Scientist: The target is a DUF3572 family protein from Alphaproteobacteria, possibly a single domain of it.

Its sequence is: MPLRSKPDSPNPQVLALAALGWVLESQDRADRYLELTGMDPDTLRAGLGDPAVLVSAIEFLTNHEPDLIRAAEALAVTPEELVAAKDALTP

The starting minibinder, of 92 residues, is: EEEEELEEFLEEAKEALEREEEEVEEEYDVSEEQREAIEEIEEEQLEVVGYFHRLLRRSRRSRRDRRFIRNVIKAIAGMFLFFLLAVIAASR

Structure prediction before any mutation:
């Protein structure tokens, strides 16, 4: 185990926000995401610095495994890295 | 040279945001009220870009991080487009 880890995994907040961007890129995904979370676009925009909002984007992906895989590929990370970012941002 | 990297990141992100704004204005009849809202959202998104740069400082040393940074800029631009389209839809 590398004790002096070079962060192979991106910053959790940055990764989560990138995942949110991927979710919003498709109108179908964006509509389902907003319905599931109960947010409107203004609330989402105001909450981009809120870890709870960022976690909700990754939770959306973990509940839809094909989307989780596609998002990880698009972001050049692994699905495990996305799950780790969610865990890091969850109290 | 963190200032140079920040300036390059901000410039690339600003160009991406400007392209999305131009696309929306070309496709839709944007009222003065909508344009003011769009400008305010653009300013907020540029603040998000600055926030991202501070968070990415530790990642700048990896080749994987360069690819990731480009994807982050695309994500910011895509979110900006989404918010702009929401402004257009809210006027209906």
């Amino acid at each position: 185990m590398p004790l002096r880890s070079k962060p192979d995994s991106p910053n959790p907040q940055v990764l989560a926000l990138a995942a949110l961007g991927w979710v919003l890129e498709s109108q179908d995904r964006a509509d389902r995401y907003l319905e599931l979370t109960g947010m409107d676009p203004d609330t989402l925009r105001a909450g981009l610095g809120d870890p709870a909002v960022l976690v909700s984007a990754i939770e959306f992906l973990t509940n839809h495994e094909p989307d989780l895989i596609r998002a990880a590929e698009a972001l050049a990370v692994t699905p495990e890295e996305l799950v780790a970012a969610k865990d890091a941002l969850t109290p | 040279e963190e200032e140079e990297e920040l300036e390059e990141f901000l410039e690339e992100a600003k160009e991406a945001l400007e392209r999305e704004e131009e696309e929306v204005e070309e496709e839709y009849d944007v009222s003065e009220e909508q344009r003011e809202a769009i400008e305010e959202i653009e300013e907020e998104q540029l603040e998000v870009v600055g926030y991202f740069h501070r968070l990415l400082r530790r990642s700048r040393r990896s080749r994987r991080d360069r690819r990731f940074i480009r994807n982050v800029i695309k994500a910011i631009a895509g979110m900006f487009l989404f918010f702009l389209l929401a402004v257009i839809a809210a006027s209906r």

Where does the binder sit?

Colleague: Its second and third helices cover a mostly helical, largely hydrophobic site that includes target Val14, Leu17, Leu24 and Leu48, along with the charged Arg45. All structures and binding effects here are computed, not measured.

Scientist: Each trial alters the incumbent, the best binder so far. What do Glu44Lys and Ala86Val do?

Colleague: Predicted affinity decreases sharply. Binder Glu44 originally forms a salt bridge with target Arg45, and Ala86 rests on target Pro41. The variant cannot be placed reliably, so charge repulsion and crowding are only possible explanations.

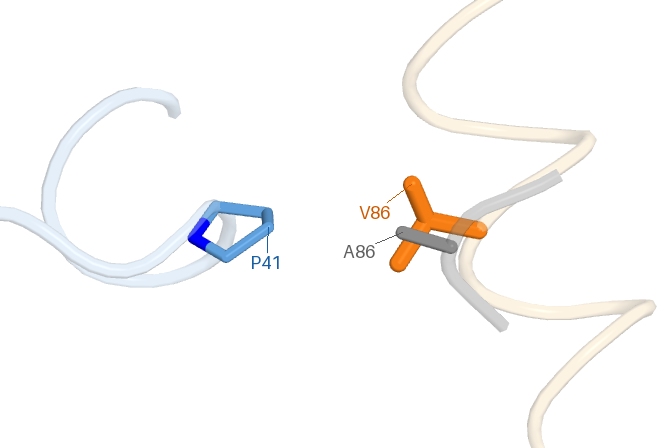
Ala86Val beside target Pro41, with the old side chain gray, the new one orange and the target blue. Dashes in these pictures mark polar contacts in a single prediction; only those that persist from model to model count as bonds in the text.

Scientist: What about Met79Phe?

Colleague: It is predicted to impair binding. The ring keeps methionine's contacts with target Leu17, Gly21 and Leu24, but trades Leu20 for Leu48. A flexible chain may follow this surface better.

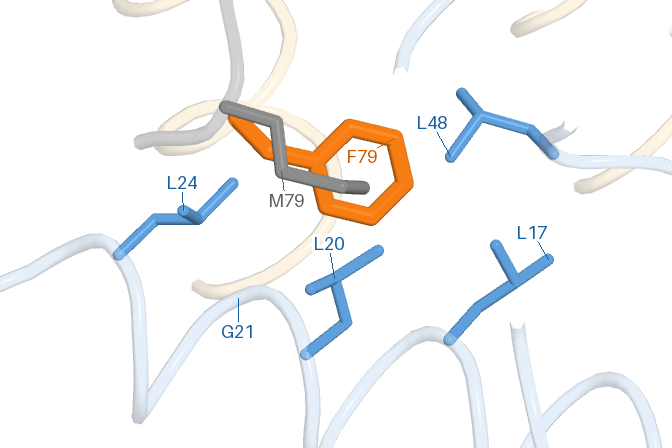
Met79Phe among target Leu17, Leu20, Gly21, Leu24 and Leu48.

Scientist: And Leu56Tyr with Phe82Ile?

Colleague: That is a large predicted loss. Binder Phe82 reaches target Leu24, Ala30, Leu34 and Pro41, whereas isoleucine only grazes Leu24. Binder position 56 also loses target Val14, so either change could be responsible.

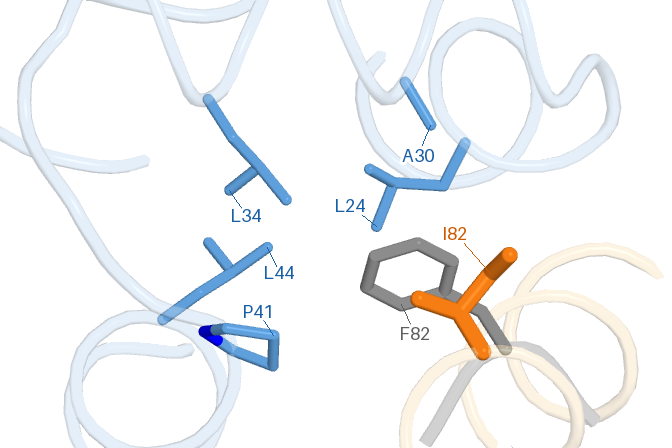
Phe82Ile with target Leu24, Ala30, Leu34 and Pro41.

Scientist: Does Ile41Val matter?

Colleague: Predicted affinity is essentially unchanged, and the incumbent stays. Both side chains lie against target Arg45, suggesting that isoleucine's extra carbon adds little.

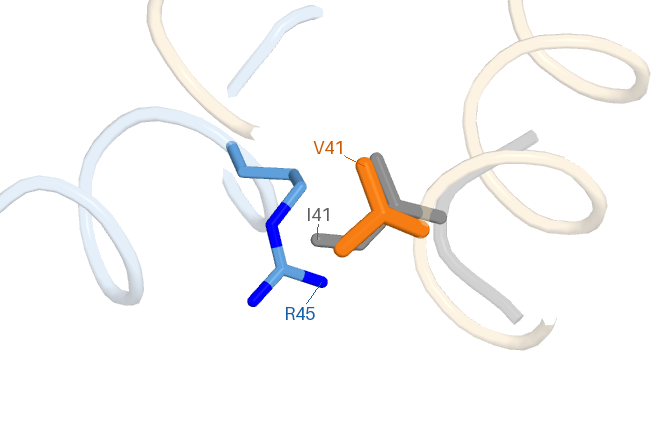
Ile41Val beside target Arg45.

Scientist: How do Glu44Leu and Phe83Asn fare?

Colleague: They are expected to reduce affinity greatly, and no dependable pose emerges. They remove both the salt bridge to target Arg45 and the ring covering target Leu44, Arg45 and Leu48. Small, polar asparagine probably suits those leucines poorly.

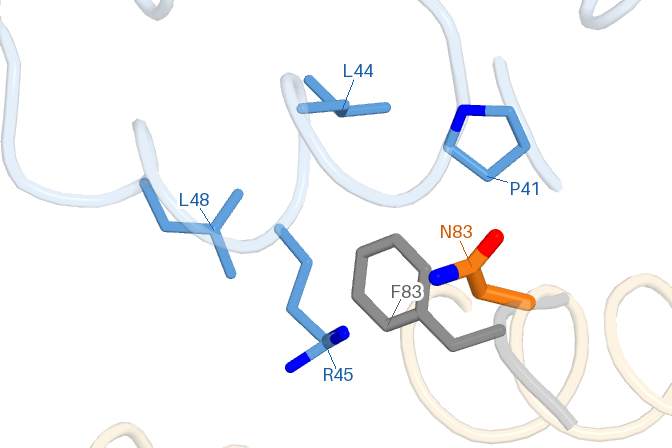
Phe83Asn, laid onto the earlier design's pose, with target Leu44, Arg45 and Leu48.

Scientist: What happens with Arg67Gln and Phe82Leu?

Colleague: The pair is far inferior by the score. In the incumbent, Arg67 touches target Ala76 and Phe82 spans the patch around target Leu34. Leucine may cover too little of it, but the variant's placement is uncertain and neither change is isolated.

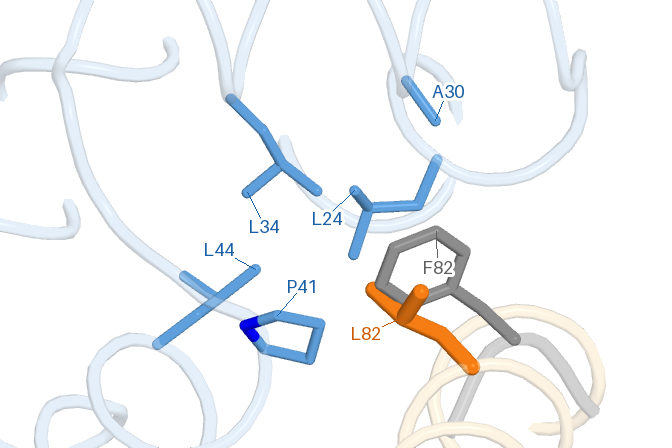
Phe82Leu with target Leu24, Ala30, Leu34 and Pro41.

Scientist: And Arg64Leu with Phe83Met?

Colleague: Predicted affinity decreases steeply. Binder position 64 loses its salt bridge to target Glu81, while Met83 keeps target Arg45 but loses Leu44 and Leu48. Lost charge pairing and lost hydrophobic cover may both contribute.

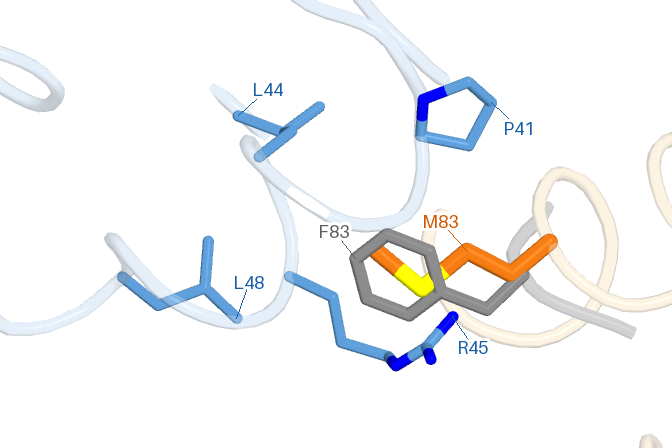
Phe83Met with target Leu44, Arg45 and Leu48.

Scientist: What comes of Gln45Val and Leu56Ile?

Colleague: They bring a predicted loss. Binder Gln45 brushes target Leu48 and Leu56 meets target Val14, but neither replacement holds a steady contact. Binder Tyr51 also loses its hydrogen bond to target Gln13. Two beta-branched residues might disturb the helix.

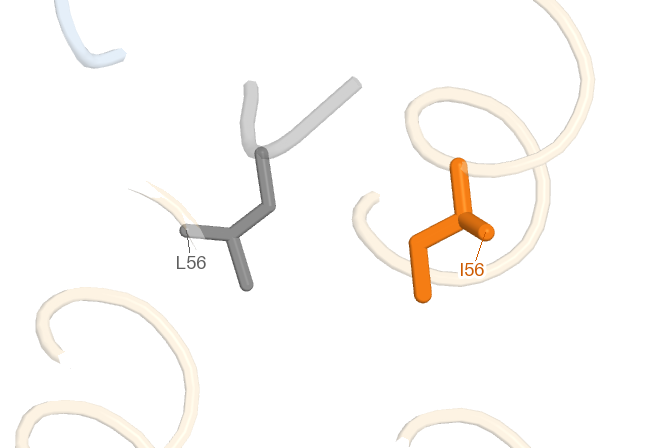
Leu56Ile, with the old binder laid onto the new pose and no target residue near enough to draw.

Scientist: What does Asn71His do?

Colleague: It is about level by the score, so it is not kept. Histidine preserves the hydrogen bond to the backbone of target Ala74 and the contact with target Leu75. Its added packing against Ala74 brings no evident benefit.

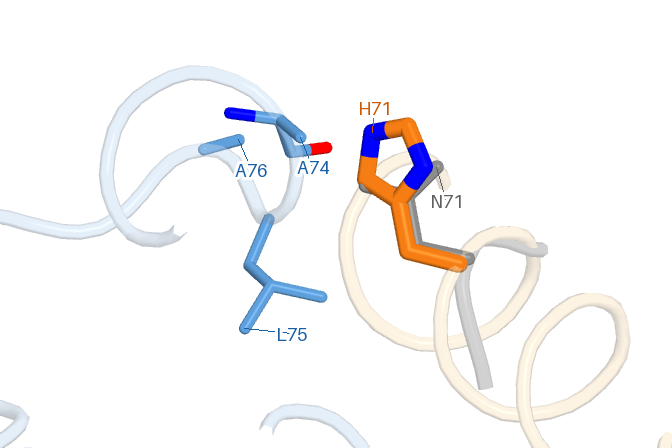
Asn71His beside target Ala74, Leu75 and Ala76.

Scientist: How about Ala75Gly with Phe82Trp?

Colleague: Together they are predicted to impair binding. Glycine gives up alanine's contact with target Ala18 and only skims target Gly21. Tryptophan retains target Leu24, Leu34 and Pro41 but misses Ala30.

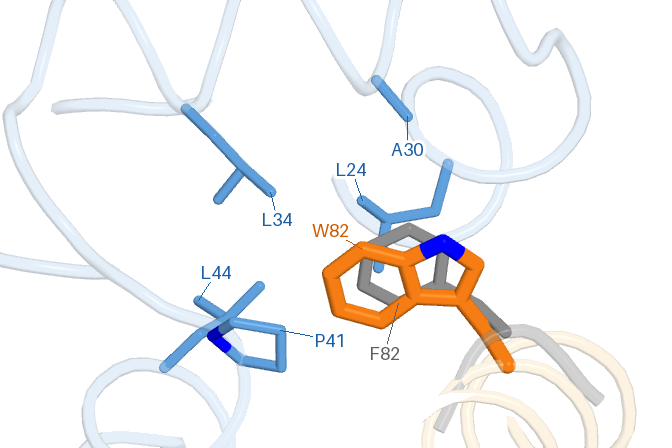
Phe82Trp with target Leu24, Ala30, Leu34 and Pro41.

Scientist: And Phe82Trp alone?

Colleague: The predicted loss is large, with no trustworthy pose. The patch that accommodates phenylalanine may be too tight for tryptophan. Since the previous trial suffers less, glycine at binder position 75 perhaps gives the larger ring some leeway.

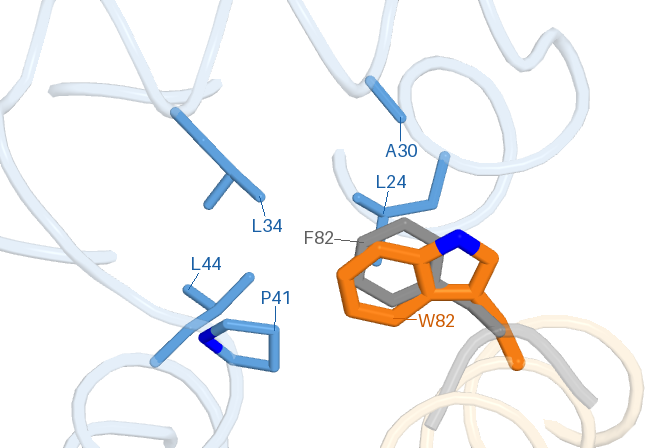
Phe82Trp as a single change, with target Leu24, Ala30, Leu34 and Pro41.

Scientist: What about Phe52Leu?

Colleague: It is expected to enhance affinity, and this variant becomes the incumbent. Leucine keeps target Val14 and Leu17. Elsewhere, binder Asn71, Ala75 and Met79 gain packing against target Ala74, Gly21 and Leu48 respectively, while binder Phe68 loses target Leu15. The smaller side chain may let the neighboring helix settle differently.

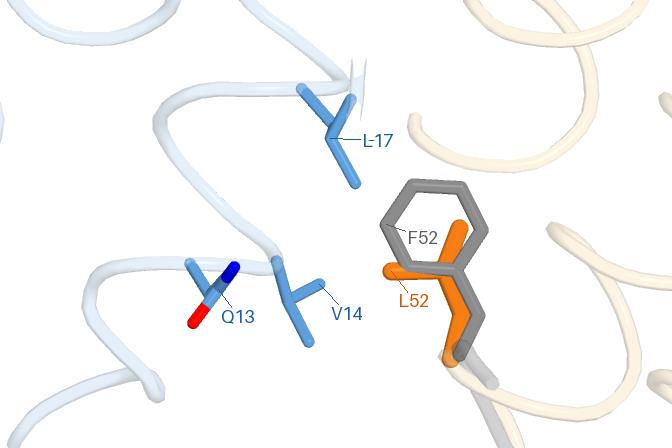
Phe52Leu with target Gln13, Val14 and Leu17.

Scientist: What do Phe68Tyr and Gly78Ala do?

Colleague: Predicted affinity increases, and both are carried forward. Tyrosine meets target Pro10, Val14 and Val77 just as phenylalanine does, while alanine adds a contact with target Glu25. Alanine also favors helices more than glycine, though the credit cannot be divided.

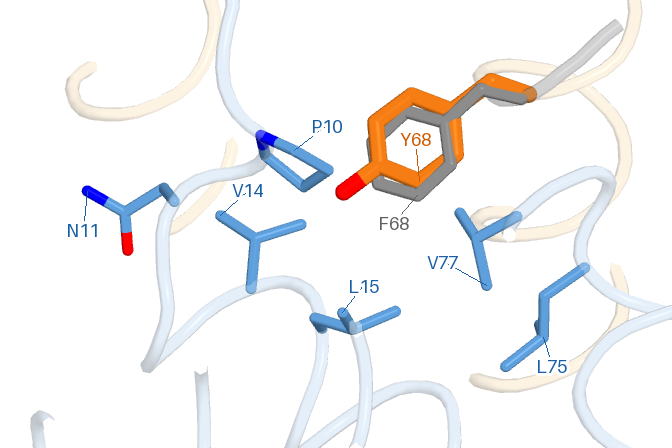
Phe68Tyr with target residues including Pro10, Val14 and Val77.

Scientist: And Arg60Tyr with Phe83Asn?

Colleague: They are predicted to impair binding severely, leaving no reliable arrangement. Binder Arg60 only brushes target Pro7 and Asp8, so losing the ring against target Leu44, Arg45 and Leu48 seems the likelier cause, without being proven.

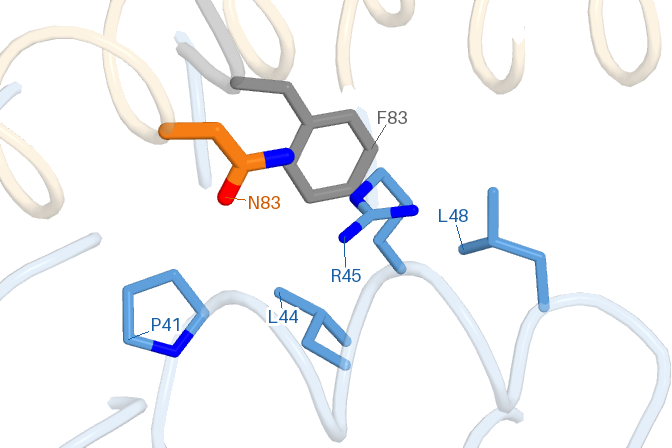
Phe83Asn with target Pro41, Leu44, Arg45 and Leu48.

Scientist: How do Leu55Asn and Asp65Ala fare?

Colleague: They are far inferior by the score. Asn55 still touches target Val14 and replaces packing against target Asn11 with a hydrogen bond. However, binder Leu56 and Val72 lose target Val14, and binder Leu52 loses target Leu17. Binder position 65 has no stable contact either way. Added polarity may unsettle the hydrophobic cluster, although a loop effect is possible too.

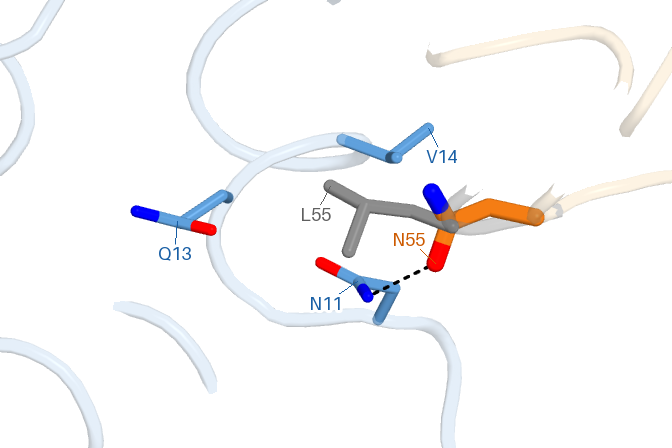
Leu55Asn with target Asn11, Gln13 and Val14.

Scientist: What about Ser59Thr with Asn71Ala?

Colleague: That is a predicted gain, and both are kept. Threonine lightly touches target Asn11, where serine has no steady contact. Alanine retains target Leu75 but loses the hydrogen bond and packing with target Ala74. These contacts do not explain the gain.

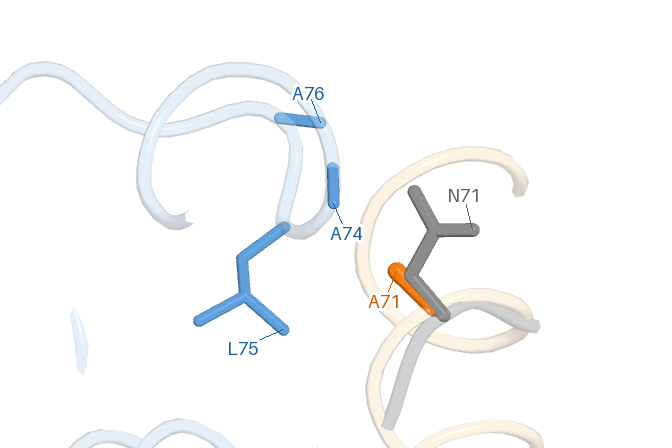
Asn71Ala beside target Ala74, Leu75 and Ala76.

Scientist: Which design is best overall?

Colleague: The one carrying Phe52Leu, Ser59Thr, Phe68Tyr, Asn71Ala and Gly78Ala. It is far superior to the start by the score, and its interface is predicted with confidence.

Its sequence is: EEEEELEEFLEEAKEALEREEEEVEEEYDVSEEQREAIEEIEEEQLEVVGYLHRLLRRTRRSRRDRRYIRAVIKAIAAMFLFFLLAVIAASR

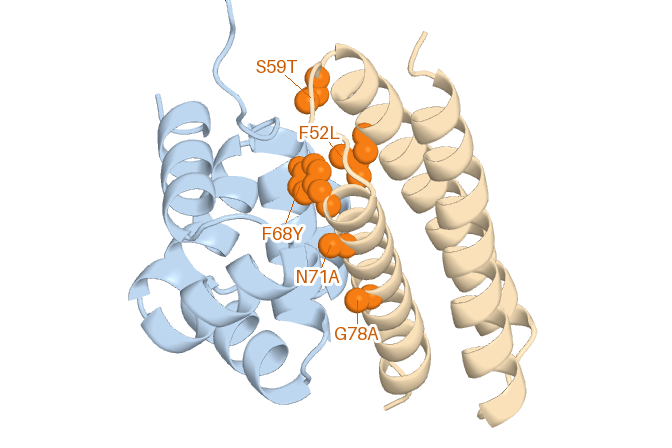
The whole final complex, with the target pale blue, the binder pale orange and side chains that differ from the start as orange spheres.

Scientist: So what does this target want from a binder?

Colleague: The predictions favor hydrophobic side chains of closely matched size. On the binder's third helix, that means flexible Met79 across target Leu17 to Leu24, Phe82 against target Leu24, Ala30, Leu34 and Pro41, and Phe83 over target Leu44 and Leu48. On the second helix, they favor leucines at 52, 55 and 56 around target Val14, with Glu44 paired to target Arg45. Binder position 41 accepts isoleucine or valine, and position 71 appears not to need its hydrogen bond. The best design also has an aromatic ring at 68 and small alanines at 75 and 78.

They argue against phenylalanine at binder position 79, larger or aliphatic replacements at 82, losing the ring at 83, asparagine at 55, and removing the negative charge at 44. Of those warnings, only Met79Phe and Phe82Trp rest on single changes; the others are inferred from pairs.